Designing a minibinder against the C-terminal helicase domain of DBP4

This site asks a binder to cover hydrophobic side chains that sit among charged and polar ones. On the C-terminal domain of the ATP-dependent RNA helicase DBP4 from Scheffersomyces stipitis, leucines and a tyrosine share the surface with lysines, glutamines and acids, and burying any polar group costs it contact with water. The starting binder has 64 residues and meets this surface with two helices.

Target sequence: SLDQYYIRIPLDEKLDVLWSFIKSHLKSKILVFFSSSKQVQYAYETFRTLQPGISLLKLYGRHKQTSRLETTVKFTQAQYACLFATDIVARGLDFPAIDWVVQVDCPEDAVTYVHRVGRAARFGRQGKSLLMLLPSEEEGMLKRLENNKIEPKFMNIKQKSKKSIRPQLQSLC

Starting binder: DDDDDDDDDDKKKKKREFIFAVWSGWFALEYLEKEEKKTGNEEISKLIDAVFDMYLDVIKKFRQ

This is the structural model for those sequences.
């Protein structure tokens, strides 16, 4: 079965929320989708520098086929890991059972959404997905999902449960 | 002990400055990518490339 959630997040909070999510799920196999290779590379380099406490992997279209297969093997063999990926590269690869699929960027359509979350829905295993929507994206995307008989549940994140880096920025003052 | 504390303070300051820079860079990149998608303006694409290269260098330099 697959538990599907969404959250409404302003653009300037998306990276904080992603960081907090990862810090709260260190004993999970997580697949994180971005819309562009630049976003994947930027998030990967940033987070591996900050060291969240889970193995980080990246997968985007400029990798050689052998590198993509090597990354997939590493992700499969790790007990816990977080893989940052784009749709194009992920579609051609056979992934293990995944505990969480996180969509940082809103998918272009319901087909893309289904392909992404389907990575978490494996036979005999509980999977979960989180869709991060901007306020401007919320109504339109939820309507498209509803037209495809998909209704993710709103996730209410309490401020206490966020592992935000913003306090670190404020301490600079 | 004070020398160790001074080294730790310098490392904490560098980390805070790094976090501030990369969060600002992420916001800029996401904003520009959404504007480029909305408008289809290729001049925005060139700006995205330049901003991305600059911040990726910041990230890699911080690790060195």
């Amino acid at each position: 079965s697959l538990d599907q959630y969404y959250i409404r997040i302003p653009l300037d909070e998306k990276l904080d929320v992603l960081w907090s999510f990862i810090k709260s799920h260190l004993k999970s196999k997580i697949l994180v989708f971005f819309s562009s290779s630049k976003q994947v590379q930027y998030a990967y380099e940033t987070f591996r520098t900050l060291q969240p406490g889970i193995s980080l992997l990246k997968l985007y279209g400029r990798h050689k086929q052998t590198s993509r297969l090597e990354t997939t093997v590493k992700f499969t063999q790790a007990q816990y890991a977080c893989l940052f990926a784009t749709d194009i590269v992920a579609r051609g690869l056979d992934f293990p059972a995944i505990d969480w699929v996180v969509q940082v960027d809103c998918p272009e359509d319901a087909v893309t959404y289904v392909h992404r979350v389907g990575r978490a829905a494996r036979f005999g295993r509980q999977g979960k997905s989180l869709l991060m929507l901007l306020p401007s994206e919320e109504e339109g995307m939820l309507k498209r999902l509803e037209n495809n008989k998909i209704e993710p549940k709103f996730m209410n994140i309490k401020q206490k449960s966020k592992k935000s880096i913003r306090p670190q920025l404020q301490s600079l003052c | 002990d004070d020398d160790d504390d001074d080294d730790d303070d310098d490392k904490k300051k560098k980390k805070r400055e790094f976090i501030f820079a990369v969060w600002s860079g992420w916001f800029a990149l996401e904003y520009l990518e959404k504007e480029e998608k909305k408008t289809g303006n290729e001049e925005i694409s060139k700006l995205i490339d330049a901003v991305f290269d600059m911040y990726l260098d910041v990230i890699k330099k911080f690790r060195q």

All structures and binding outcomes here come from computed predictions, not measurements. Each round mutates the running best and is compared with it.

Round 1 tests F52Q in the second helix, where the phenylalanine lies against target K38 and Q41. The predicted result is a large setback, and the variant has no reliable bound model. The ring probably covers the hydrocarbon stems of those target side chains in a way that a polar amide cannot.

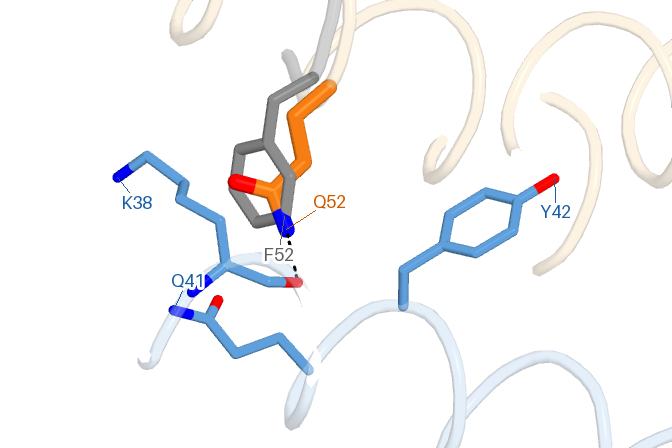
F52Q with target K38, Q41 and Y42, showing the old side chain in gray, the new one in orange and target residues in blue. Each close-up shows one of several predicted models, with close polar atoms joined by dashes; some don't hold up in repeat predictions, and the text doesn't count them.

Round 2 tests V22I in the first helix. The valine touches target T46, and its backbone hydrogen-bonds to target Y42. Grafting V22I onto the running best leaves its predicted grip about the same. Isoleucine keeps both interactions, so its extra carbon seems tolerated without adding much. The mutation is not kept.

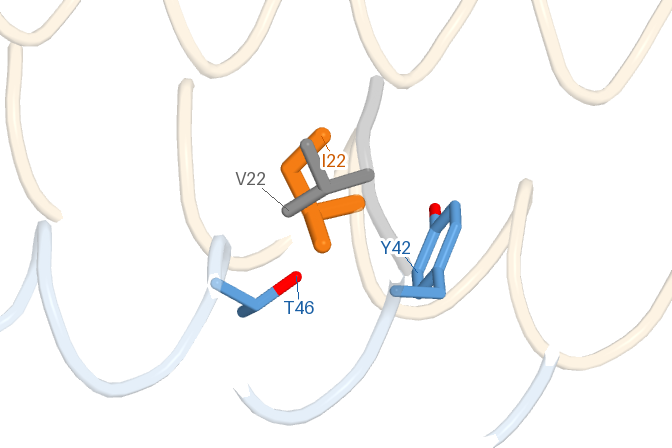
V22I with target Y42 and T46.

Round 3 combines K34I, I48F and D49K. Binder K34 forms a salt bridge with target E137, touches L134 and sits near the like-charged K14. Binder I48 rests on target K38, which also pairs with binder D49. The set is predicted to be strongly unfavorable, and no dependable pose emerges. Removing those salt bridges and facing target K38 with another lysine could explain this, though no mutation is isolated.

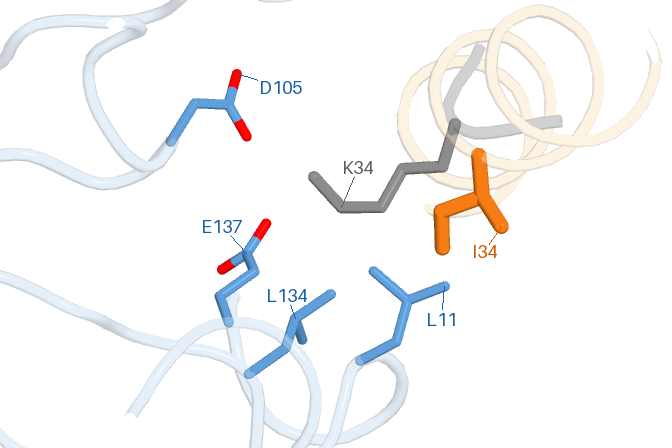
K34I, laid onto the earlier design's pose, with target L11, D105, L134 and E137.

Round 4 brings A21S, L29G and L56V. Binder A21 grazes target Y42, L29 leans on that ring, and L56 contacts target Q41 and E45. The variant shows much poorer predicted binding and cannot be placed with confidence. Both leucine replacements remove hydrophobic surface, and glycine may also destabilize the first helix.

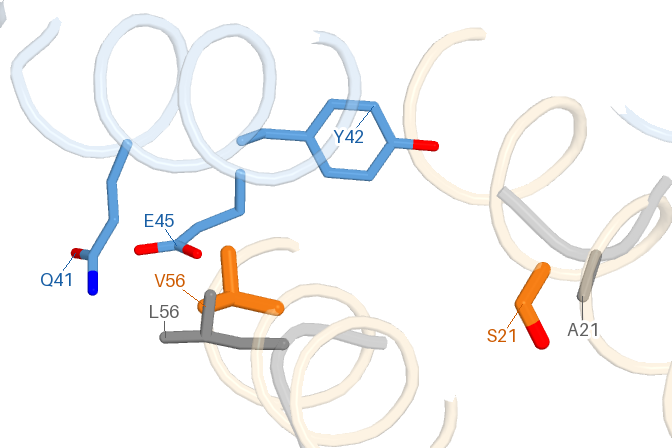
L56V and A21S with target Q41, Y42 and E45.

Round 5 pairs F18Y with R63I. Binder F18 covers target T49 and L50. R63 forms a salt bridge with target E45, hydrogen-bonds to T49 and lies against R48 despite their shared charge. The pair sharply weakens predicted affinity, leaving the pose uncertain. Isoleucine cannot make arginine's polar interactions, and the tyrosine hydroxyl may be unwelcome near a leucine. Either could be responsible.

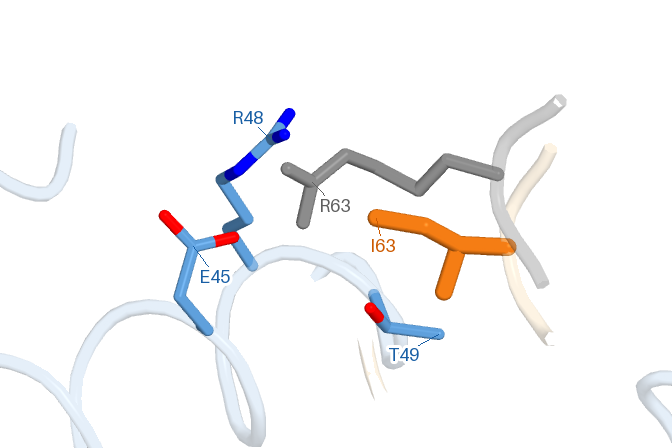
R63I with target E45, R48 and T49.

Round 6 tests W26L. The tryptophan contacts target L15, F34, Q39 and Y42, and its backbone hydrogen-bonds to Y42. The outcome for predicted engagement is a large loss, with no trustworthy pose. Leucine is also hydrophobic, so the likely problem is size and shape: it cannot span the space that the broad indole ring fills.

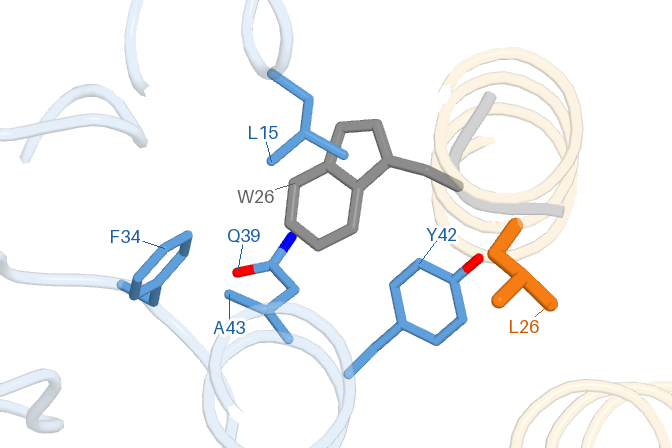
W26L with target L15, F34, Q39, Y42 and A43.

Round 7 tests Y31R, at a residue that only brushes target L11. The prediction is a setback. Arginine brushes L11 too, and the changes appear elsewhere. Binder K37 gains a salt bridge with target E108 and binder L56 reaches target Y42, but binder V22 and W26 lose their backbone hydrogen bonds to Y42, and binder F27 leaves target D12. The first helix may sit slightly differently, though the local contacts do not show why.

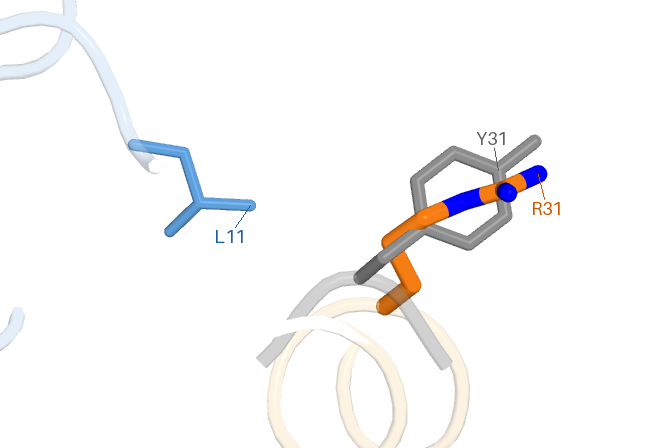
Y31R with target L11.

Round 8 combines Y55R and R63F. Binder Y55 lies against target Y42, while R63 holds target E45 and T49. Adding these to the running best greatly loosens its predicted grip, and the binding mode is unresolved. Losing the contact between the tyrosines and losing the salt bridge are both plausible causes. As in round 5, R63 is not changed alone.

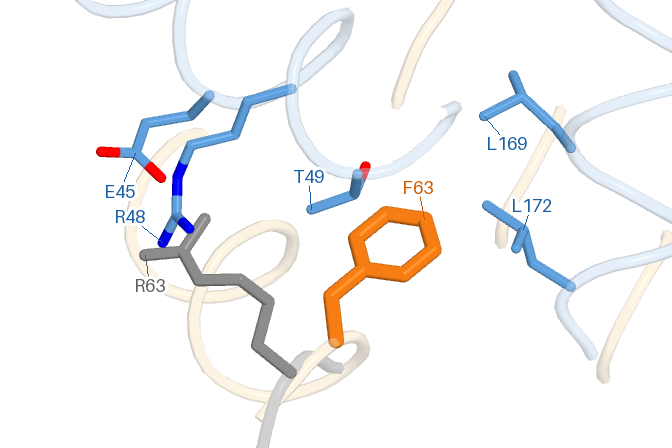
R63F with target E45, R48, T49, L169 and L172.

Round 9 introduces F20L, E33D and F52S. Binder F20 has no persistent target contact, E33 hydrogen-bonds to target S36 and Q39, and F52 covers target K38 and Q41. The combination is strongly unfavorable in the prediction and yields no reliable pose. Given round 1, losing F52 may be enough, although the shorter aspartate could also fall short of its partners.

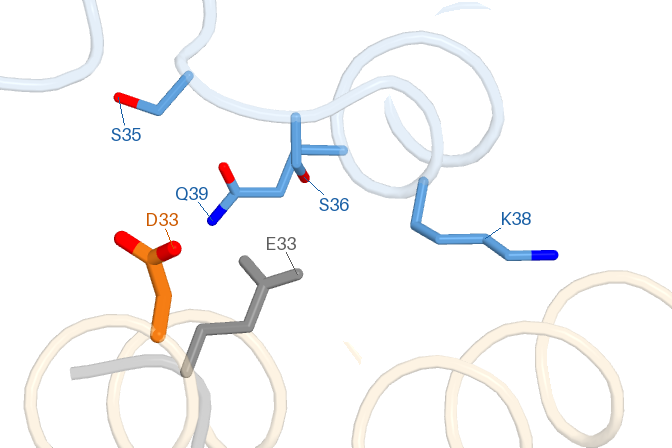
E33D with target S35, S36, K38 and Q39.

Round 10 tests L56S, replacing the leucine that rests on target Q41 and E45. This variant shows poorer predicted binding, and its placement is uncertain. Serine is probably too short and polar to cover the stems of those side chains, which suggests that the shortening to valine in round 4 also carries a cost.

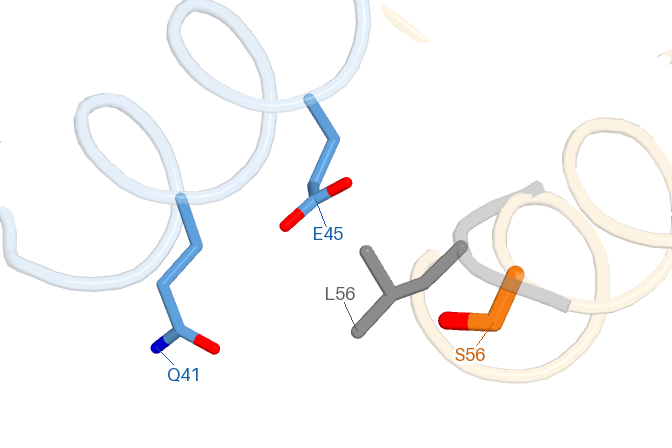
L56S with target Q41 and E45.

Round 11 tests K15L, at a first-helix lysine with no lasting target contact. The mutation greatly improves predicted affinity. The new leucine only grazes target L50, while binder V22 gains contact with target Y42 and binder K37 pairs with target E108. Such a light touch hardly explains the gain, and the same salt bridge appears in the weaker round 7 variant. Leucine may stabilize the helix or suit the nearby hydrophobic surface better than a charge does. K15L enters the running best.

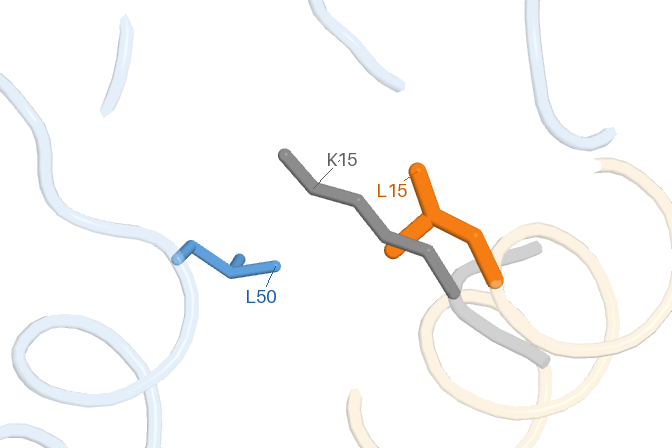
K15L with target L50.

Round 12 pairs V22T with F52H. Binder V22 now contacts target Y42 and T46, and F52 contacts target K38, Q41 and Y42. The outcome for predicted engagement is a large loss, without a credible pose. Both replacements roughly preserve shape while adding polarity, which suggests that at least one of these positions needs a nonpolar surface.

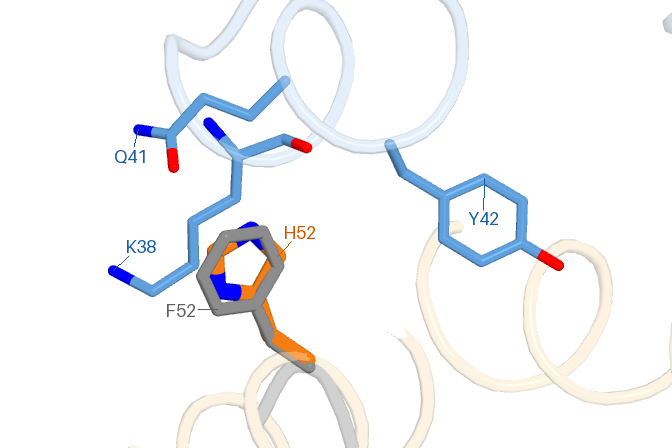
F52H with target K38, Q41 and Y42.

Round 13 combines L29Q, E33D and F52A. Binder L29 leans on target Y42, E33 hydrogen-bonds to target S36 and Q39, and F52 covers target K38, Q41 and Y42. The predicted result is a large setback, and the complex cannot be modelled reliably. Removing the F52 ring is again a sufficient candidate, so little can be concluded about the other mutations.

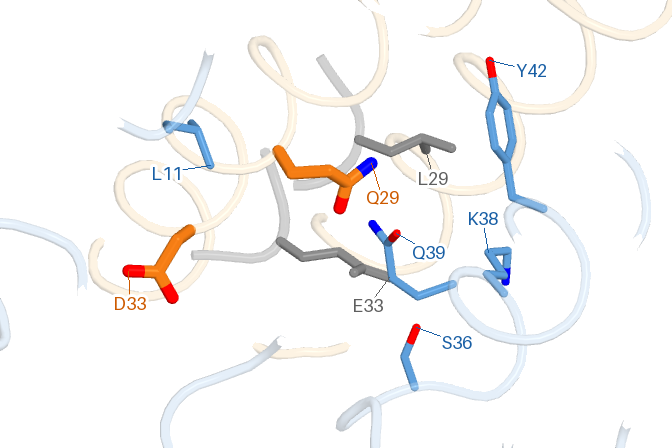
E33D and L29Q, laid onto the earlier design's pose, with target L11, S36, K38, Q39 and Y42.

Round 14 pairs F27V with L56M. Binder F27 touches target L11 and D12, and in the current model L56 touches only target E45. Grafting the pair onto the running best improves its predicted grip. Valine keeps the phenylalanine's partners, while methionine reaches target Q41, Y42 and E45. A long, flexible nonpolar chain plausibly suits position 56, consistent with the losses for serine and valine there, but the credit cannot be divided. Both mutations are carried forward.

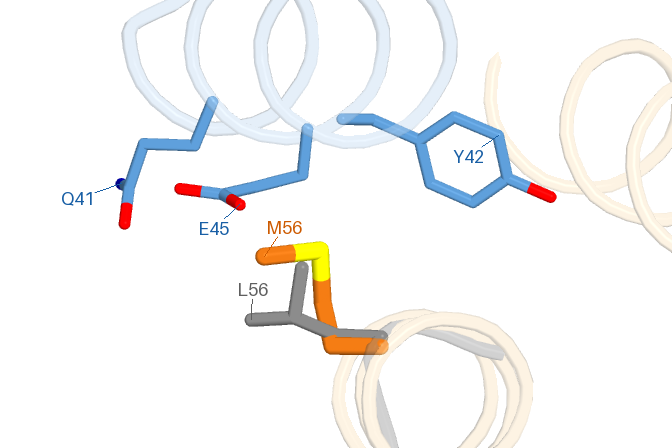
L56M with target Q41, Y42 and E45.

Round 15 introduces R16Q, G25K and V27Y. Binder R16 lightly touches target Q170, G25 skims target Y42, and V27 contacts target L11 and D12. The set is predicted to be strongly unfavorable. Neither Q16 nor K25 holds a target contact, and Y27 keeps only L11. Binder F18 and W23 also lose target L50, and binder V22 loses its packing against target Y42. The added bulk at 25 or 27 may displace the first helix, although position 27 accepts a ring in the starting design.

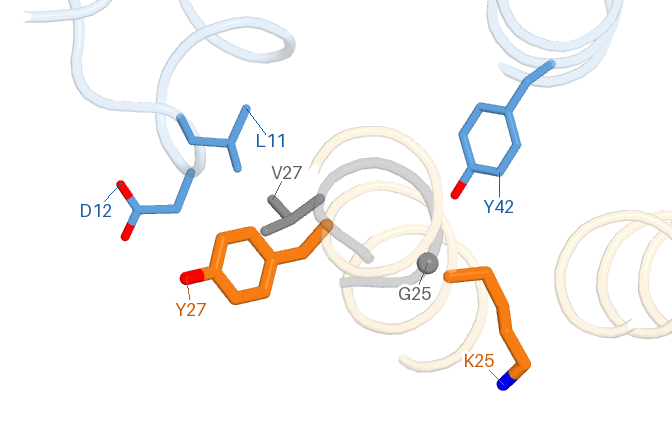
V27Y and G25K with target L11, D12 and Y42.

Round 16 combines V22I, W23T and E30V. Binder V22 contacts target Y42 and T46. W23 lies against target L15, D16, L50 and L169 and hydrogen-bonds to D16, while E30 touches target L11 and sits near the like-charged D105. The variant shows better predicted binding. I22 keeps the valine's interactions, T23 touches only target D12, and V30 contacts target L11 and Q39. Binder L29 gains target K38, and binder K34 trades its contact with target L134 for a salt bridge with D105.

Removing the acid at 30 may relieve repulsion and free target D105 to pair with the binder's lysine. V22I alone is neutral in round 2, which points toward the other mutations without separating them. Despite its many contacts, W23 proves dispensable in this combination. All three mutations are kept.

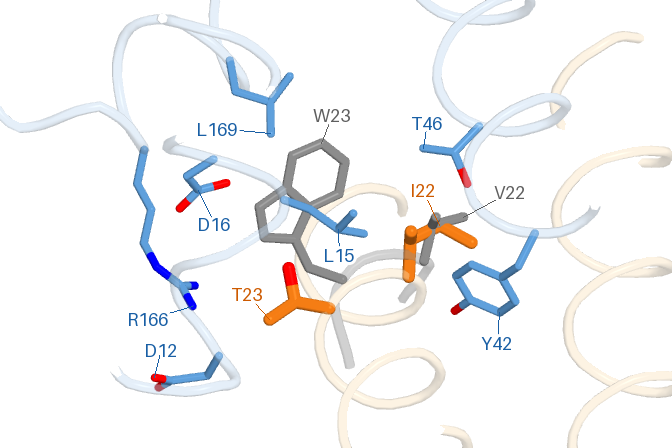
W23T and V22I with target D12, L15, D16, Y42, T46, R166 and L169.

Round 17 tests K34R, at the lysine that pairs with target D105 and E137. The mutation leaves predicted affinity about as it is. Arginine keeps both salt bridges but comes near the positive target K14. Elsewhere, binder L15 exchanges target C173 for L169, and binder I19 gains target I165. Either positive side chain seems to serve, and the running best keeps its lysine.

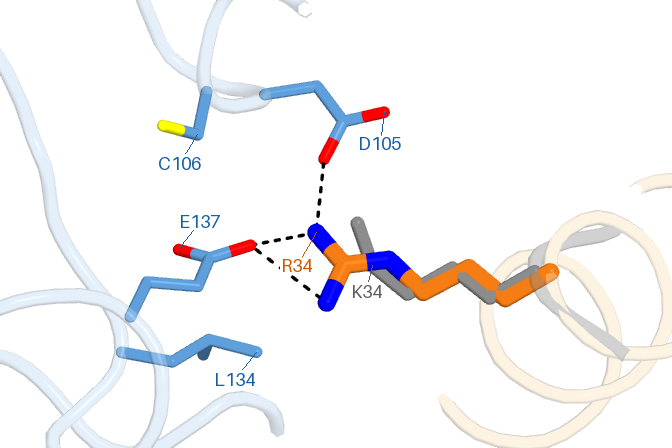
K34R with target D105, C106, L134 and E137.

The best design overall is the round 16 variant, carrying K15L, V22I, W23T, F27V, E30V and L56M. Its interface is modelled with confidence, and it is predicted to bind far better than the start.

Final binder: DDDDDDDDDDKKKKLREFIFAITSGWVALVYLEKEEKKTGNEEISKLIDAVFDMYMDVIKKFRQ

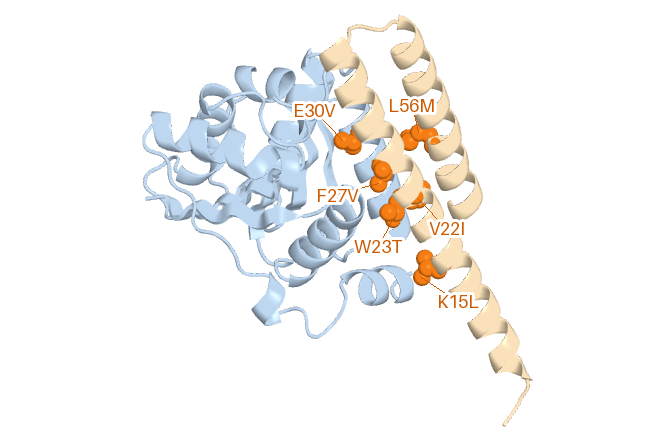
The final complex, with the target in pale blue, the binder in pale orange and side chains that differ from the start as orange spheres.

For this target, the predictions favor nonpolar side chains gathered around target Y42 and the neighboring stems of K38, Q39, Q41 and E45. The firmest evidence is for tryptophan at binder position 26, phenylalanine at 52 and a long nonpolar residue at 56. Valine or isoleucine serves at 22. Leucine is strongly favored over lysine at 15, where it lies against target L172 and C173 in the final model. Valines at 27 and 30 and threonine at 23 are supported only in combination.

Around that core, the models favor complementary polar groups: lysine or arginine at binder 34 for target D105 and E137, binder D49 for target K38, binder R63 for target E45 and T49, and binder E33 for target S36 and Q39. The last three, like binder F18, L29 and Y55, are never mutated alone, so keeping them is a cautious default. The predictions argue against shrinking W26, putting polar residues at 52 or 56 and placing arginine at 31, and more tentatively against like charges facing target K38 or D105.